# Substitutions in a nanobody against a RelE/ParE family toxin

The target was a bacterial RelE/ParE family toxin from a type II toxin-antitoxin system.

Target sequence: MNVAWQLVLAKEFERSIRKLDKPDIRRIKTYLDQVVQLDNPKDLGKELTADKVGLWRYRVGNFRVLVKFEDQQMQVIALDVGHRSTIYR

Starting nanobody, numbered sequentially rather than by an antibody scheme: QVQLQESGGGLVQPGGSLRLSCAASGFTFSDYAMSWVRQAPEKGLEWVSTIFLSGVFTYYKDSVKGRFTVSRDNAKNTLYLQMNSLKPEDAAQYYCARLRDGIIVGLTQSIDLRGQGTQVTVSS

Predicted starting complex, target first:
Amino acid sequence: MNVAWQLVLAKEFERSIRKLDKPDIRRIKTYLDQVVQLDNPKDLGKELTADKVGLWRYRVGNFRVLVKFEDQQMQVIALDVGHRSTIYR
Amino acid sequence: QVQLQESGGGLVQPGGSLRLSCAASGFTFSDYAMSWVRQAPEKGLEWVSTIFLSGVFTYYKDSVKGRFTVSRDNAKNTLYLQMNSLKPEDAAQYYCARLRDGIIVGLTQSIDLRGQGTQVTVSS
């Protein structure tokens, strides 16, 4: 297997994800697992601006996943997750 | 006292099943990602499976995928590994491991606590 991107889950992401219903957690997991199989995980993301420079987000249904990329280590780091109405509009 | 205690190992025939348990004490179990790792004679420590805090993010070494199922019960401070369709190459000492922050799935470098292990032997 070629070296691929690896998923890293930060503590804040873990705290936030535990508050969601199981079906939503599974949808987010499936999405992130697919993202790390891409040649360039940034292709599905949107880079944030202003006070969040260097951070990106994915849209998964009504949820937003805050991520960053460590290009040298080929890591997608899931930093936080929340509902679109309360996080990263 | 912070500790992990594995149990449930034993001798099974090829194709058999075992369910391993790991009892955690002395720390907030629900705040930690956990792994199963194993060590066979003359081999290094090998990653088997990782489960994250919610119990939904689970990952497996390719050779055990579809045969092994990791789960956790945060209310009972217990980690489980259901092992089905066991093969001779699965024979090993199995360890329950607590992971520190910044986990890279599939590697053992995030382990900050592990138990004494439980032996799984597969023979005809």

All structures and effects on binding described here were computed by a prediction model, and none was measured in a laboratory.

## Step 1: Positions 52, 56 and 103

With leucine in place of Phe52, asparagine in place of Val56 and leucine in place of Ile103, the nanobody came out far behind the start in the prediction. Originally, its CDR2 loop had set Phe52 against target Leu9 and Glu14, and Val56 against target Lys22, Ile25 and Arg26. Ile103, in CDR3, had only grazed the toxin. The variant could not be placed reliably, and no single substitution could be blamed.

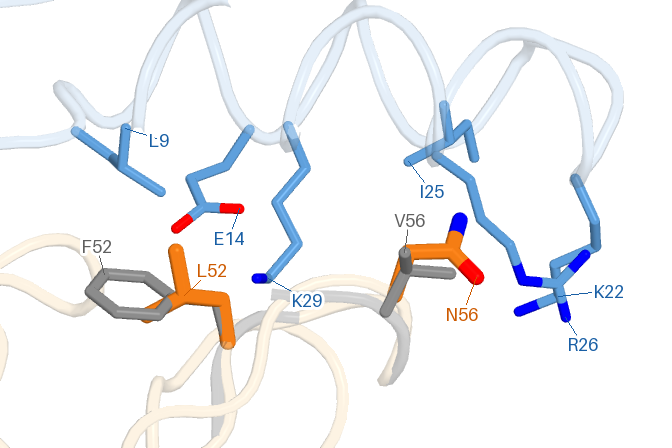
Asparagine at 56 and leucine at 52, laid onto the earlier pose, with old side chains gray, new ones orange and target residues, including Leu9 and Ile25, blue. Throughout, dashed lines are the polar contacts of just the one model drawn; only those that persist from model to model count as bonds in the text.

## Step 2: Position 52

Leucine in place of Phe52, on its own, was expected to hurt. No dependable binding arrangement emerged. In this background, the smaller side chain may have covered target Leu9 and Glu14 less well than the ring.

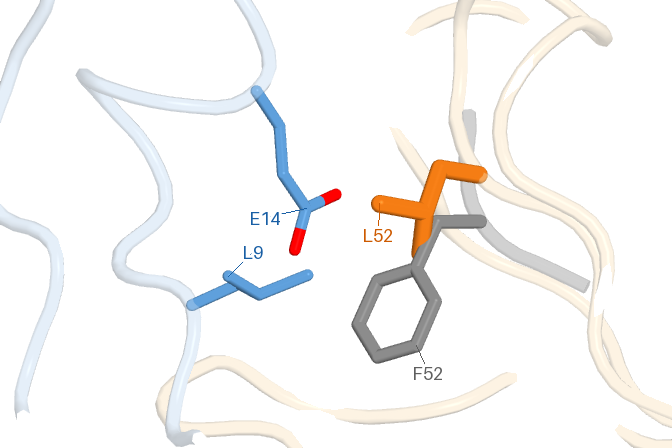
Leucine in place of Phe52, beside target Leu9 and Glu14.

## Step 3: Position 56

Isoleucine in place of Val56 came out behind in the prediction. Its extra carbon may have fitted poorly against target Lys22, Ile25 and Arg26 in the starting loop, but the modelled complex was too uncertain to tell.

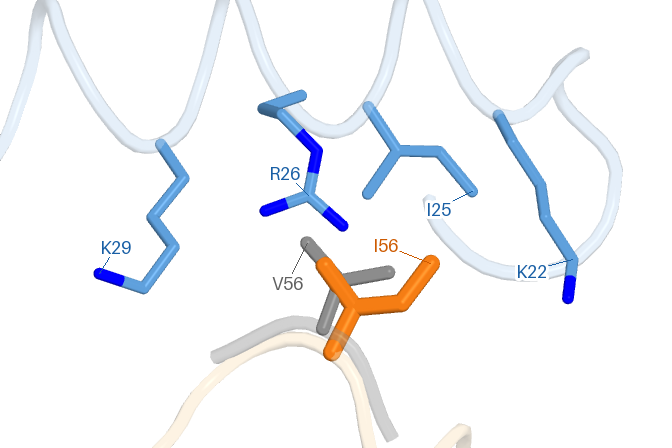
Isoleucine in place of Val56, near target Lys22, Ile25 and Arg26.

## Step 4: Position 57

Methionine in place of Phe57 was expected to hurt. This CDR2 ring had rested on a largely hydrophobic target patch of Leu9, Phe13, Ile25, Lys29 and Leu32. A flexible chain perhaps anchored the otherwise unchanged loop less well, although its contacts could not be established.

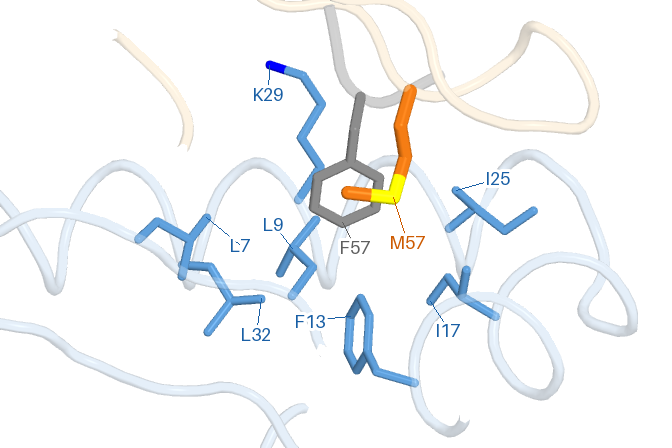
Methionine in place of Phe57, among target Leu9, Phe13, Ile25 and Leu32.

## Step 5: Position 53

Tyrosine in place of Leu53 fell behind in the prediction. Leucine had lain against target Glu14. Without a trustworthy placement for the variant, crowding by the larger ring remained only a possibility.

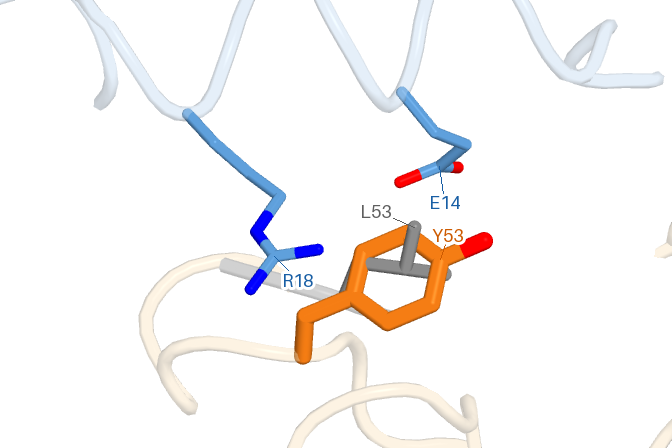
Tyrosine in place of Leu53, beside target Glu14 and Arg18.

## Step 6: Position 56

Glutamine in place of Val56 was expected to hurt badly. Valine had offered a compact, nonpolar surface to target Ile25 and the long side chains of Lys22 and Arg26. A polar amide probably suited that spot poorly, though the model gave no credible complex.

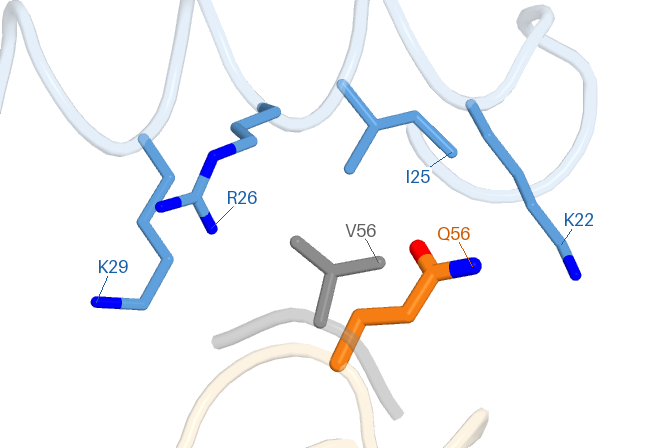
Glutamine in place of Val56, near target Lys22, Ile25 and Arg26.

## Step 7: Positions 52, 56 and 57

Leucine in place of Phe52, tyrosine in place of Val56 and methionine in place of Phe57 together came out ahead in the prediction, replacing the start as the best design so far. Leu52 kept the old ring's partners, while Tyr56 retained target Lys22 and Ile25 but left Arg26. Met57 exchanged target Leu9 and Leu32 for Ile17.

Elsewhere, binder Tyr59 lost its hydrogen bond to target Asp33 and reached Leu7. In CDR3, Ile103 formed a backbone-to-backbone hydrogen bond with target Leu9, and Val105 settled against that same residue. Leu52 and Met57 had each fared worse alone, so the combination may have allowed a different fit along the target's strand.

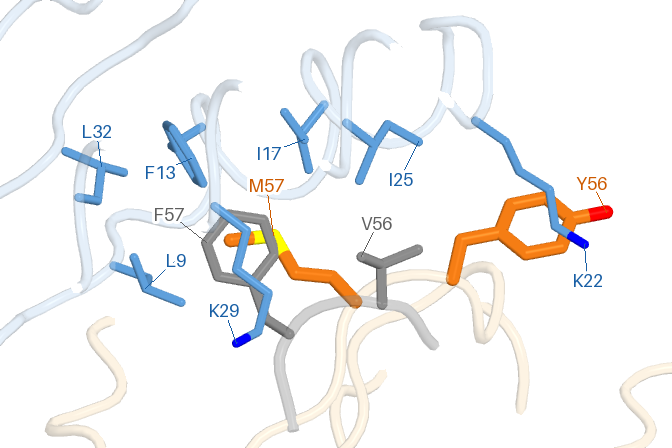
Methionine at 57 and tyrosine at 56, with target Phe13, Ile17, Lys22 and Ile25.

## Step 8: Positions 58, 104 and 107

Valine in place of Thr58, leucine in place of Ile104 and phenylalanine in place of Leu107 came out far behind the step 7 design in the prediction. Thr58 had shared a backbone hydrogen bond with target Lys29, Ile104 had covered target Gln6 and Val8, and Leu107 had brushed Gln6. Losing isoleucine's strand-favoring branched shape may have mattered, but the variant's position was unresolved and the substitutions were not separated.

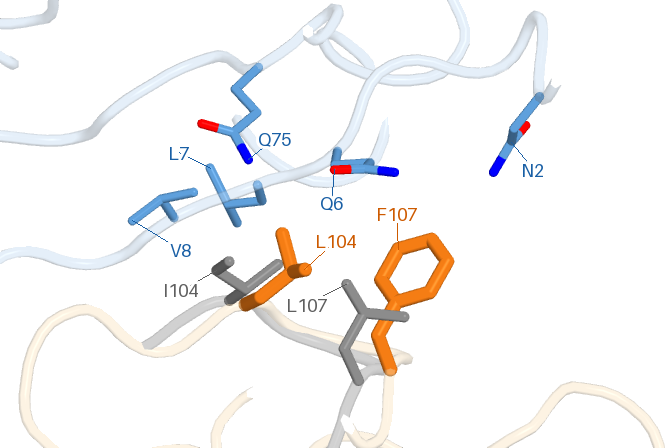
Leucine at 104 and phenylalanine at 107, near target Gln6, Val8 and Gln75.

## Step 9: Positions 53 and 102

Alanine in place of Leu53 and asparagine in place of Gly102 were jointly expected to help, and both were carried forward. Leu53 had leaned on target Glu14 and Arg18, whereas Ala53 made a backbone hydrogen bond to Glu14. In CDR3, where glycine had scarcely reached the toxin, Asn102 hydrogen-bonded to the backbone of target Lys11. Binder Asp31 lost its own bond to that lysine. Either new bond might have contributed to the gain.

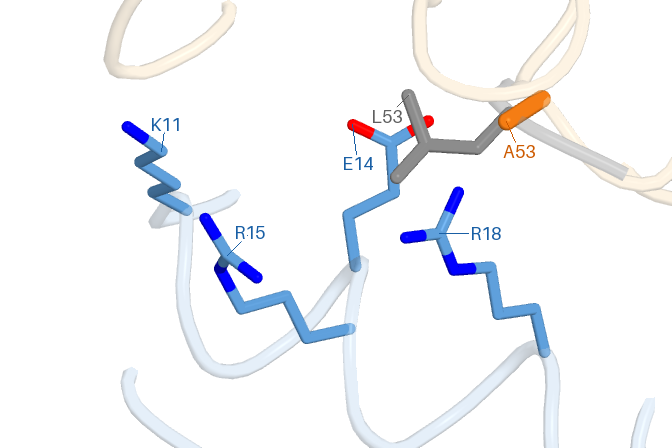
Alanine in place of Leu53, beside target Lys11, Glu14 and Arg18.

## Step 10: Positions 53 and 56

Tryptophan in place of Ala53, with proline in place of Tyr56, came out behind the best design so far in the prediction. Trp53 lay against target Glu14 and Arg18 without alanine's hydrogen bond, and Pro56 added target Arg26 to tyrosine's partners. However, binder Met57 lost target Ile17, and binder Val105 lost target Leu9. A bulky ring or a constrained backbone may have shifted the loop.

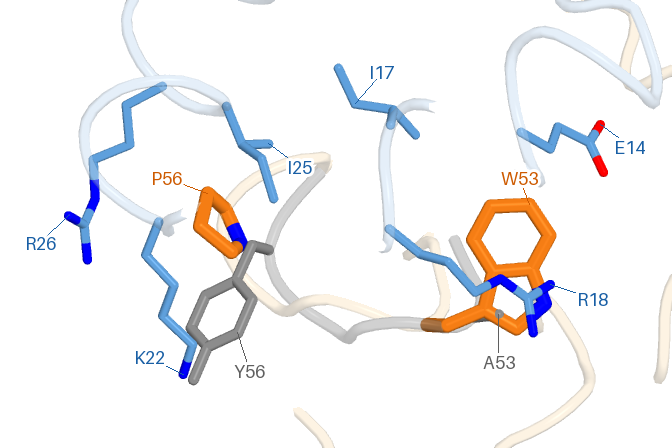
Proline at 56 and tryptophan at 53, with target Glu14, Arg18 and Ile25.

## Step 11: Position 107

Serine in place of Leu107 was expected to help, giving a new best design so far. Both side chains merely skimmed target Gln6, and binder Val105 lost its contact with target Leu9, so the contacts did not explain the gain. A small polar residue may simply have suited the interface's edge.

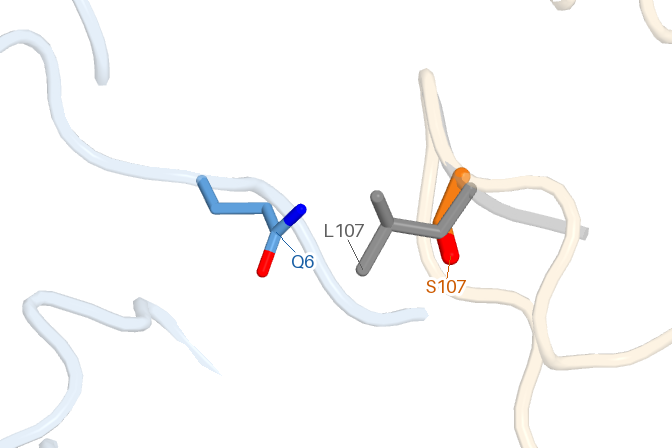
Serine in place of Leu107, near target Gln6.

## Step 12: Position 56

Isoleucine in place of Tyr56 came out about level in the prediction, and tyrosine stayed. Isoleucine preserved the contacts with target Lys22 and Ile25 and also reached Arg26, apparently to little benefit.

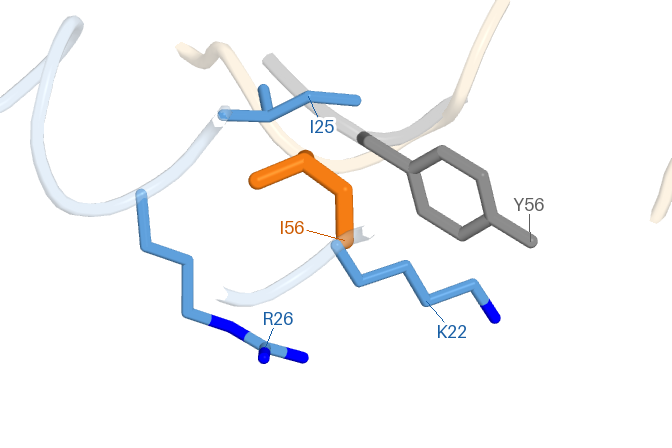
Isoleucine in place of Tyr56, beside target Lys22, Ile25 and Arg26.

## Step 13: Positions 56, 58 and 59

Asparagine in place of Tyr56, aspartate in place of Thr58 and lysine in place of Tyr59 were expected to hurt severely. Asn56 hydrogen-bonded to the backbone of target Ile17, and Lys59 formed a salt bridge with target Asp33. Yet position 59 gave up target Leu7 and Leu9, position 58 lost its bond to target Lys29, and binder Met57 left target Ile25. The new polar interactions probably could not repay the lost hydrophobic burial.

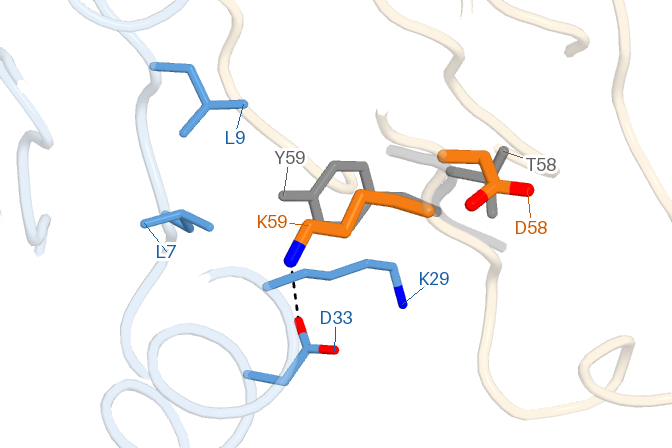
Lysine at 59 and aspartate at 58, with target Leu7, Leu9, Lys29 and Asp33.

## Step 14: Position 56

Valine in place of Tyr56 came out ahead in the prediction, so the starting residue returned to the best design so far. It held target Ile25 and met Arg18 instead of Lys22, while binder Val105 regained target Leu9. The compact side chain may have let both loops seat more closely.

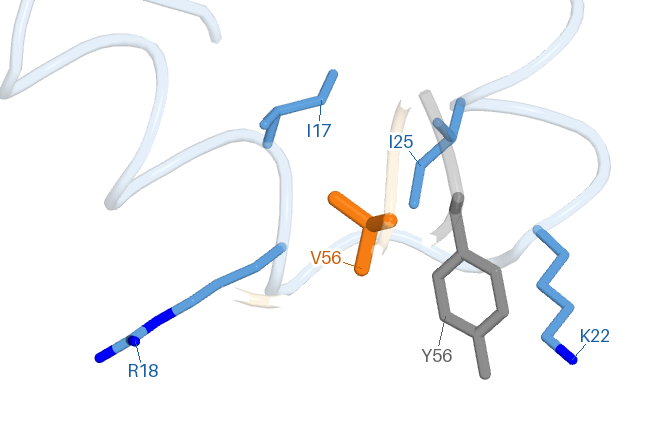
Valine in place of Tyr56, near target Arg18, Lys22 and Ile25.

## Step 15: Positions 52 and 54

Histidine in place of Leu52 and glutamine in place of Ser54 left the design far behind in the prediction. Gln54 touched target Arg18 as serine had. His52 kept target Glu14, but both it and binder Val105 lost target Leu9. Uncovering that leucine plausibly outweighed gains such as a salt bridge between binder Asp31 and target Arg18, although neither substitution was tried alone.

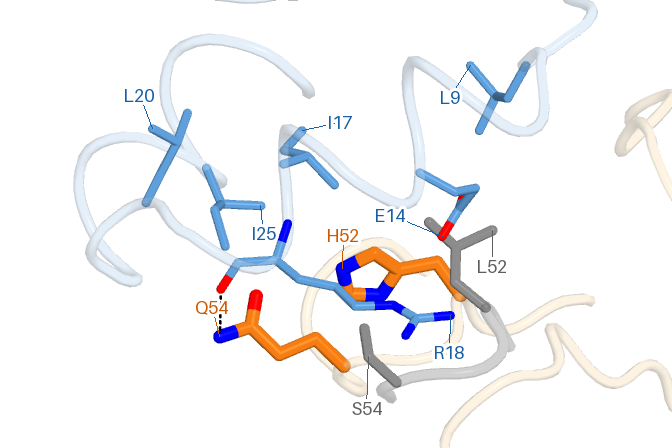
Histidine at 52 and glutamine at 54, with target Leu9, Glu14 and Arg18.

## Step 16: Positions 59 and 105

Proline in place of Tyr59, with tyrosine in place of Val105, was expected to hurt greatly. Tyr105 preserved valine's backbone bond to target Leu7 and its contacts with Leu7 and Leu9. Pro59 lost both those leucines and hardly reached target Lys29, while binder Met57 separated from target Phe13 and Ile17. This pattern suggested a disturbed CDR2, without proving proline responsible.

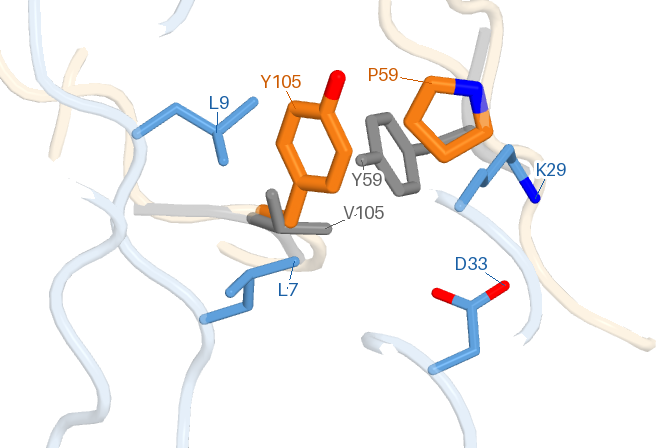
Tyrosine at 105 and proline at 59, near target Leu7, Leu9 and Lys29.

## The resulting design and the target's preferences

The best design overall came from step 14 and was far ahead of the start in the prediction, with a confidently modelled interface. It differed from the start by Leu52, Ala53, Met57, Asn102 and Ser107.

Final sequence: QVQLQESGGGLVQPGGSLRLSCAASGFTFSDYAMSWVRQAPEKGLEWVSTILASGVMTYYKDSVKGRFTVSRDNAKNTLYLQMNSLKPEDAAQYYCARLRDNIIVGSTQSIDLRGQGTQVTVSS

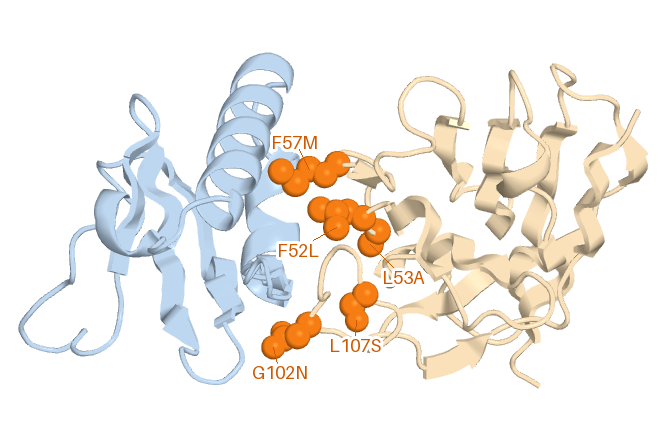
The whole final complex, with the target pale blue, the binder pale orange and side chains that differ from the start as orange spheres.

The predictions favored a CDR2 that covered the target's hydrophobic surface: nonpolar Leu52 on target Leu9, compact Val56 on target Ile25, flexible Met57 on target Phe13 and Ile17, and aromatic Tyr59 on target Leu7 and Leu9. Leu52 and Met57 were favored only within a combination, and small Ala53 entered together with polar Asn102.

In CDR3, the favored arrangement paired the backbones of Ile103 and Val105 with the target's strand at Leu9 and Leu7. Branched Ile104 lay over target Gln6 and Val8, with small, polar Ser107 at the margin.

The predictions disfavored designs with large rings at binder position 53, amides at 56 or prolines at 56 or 59, though several of these appeared only alongside other substitutions. They also disfavored designs that gained a salt bridge while giving up hydrophobic contact around target Leu9.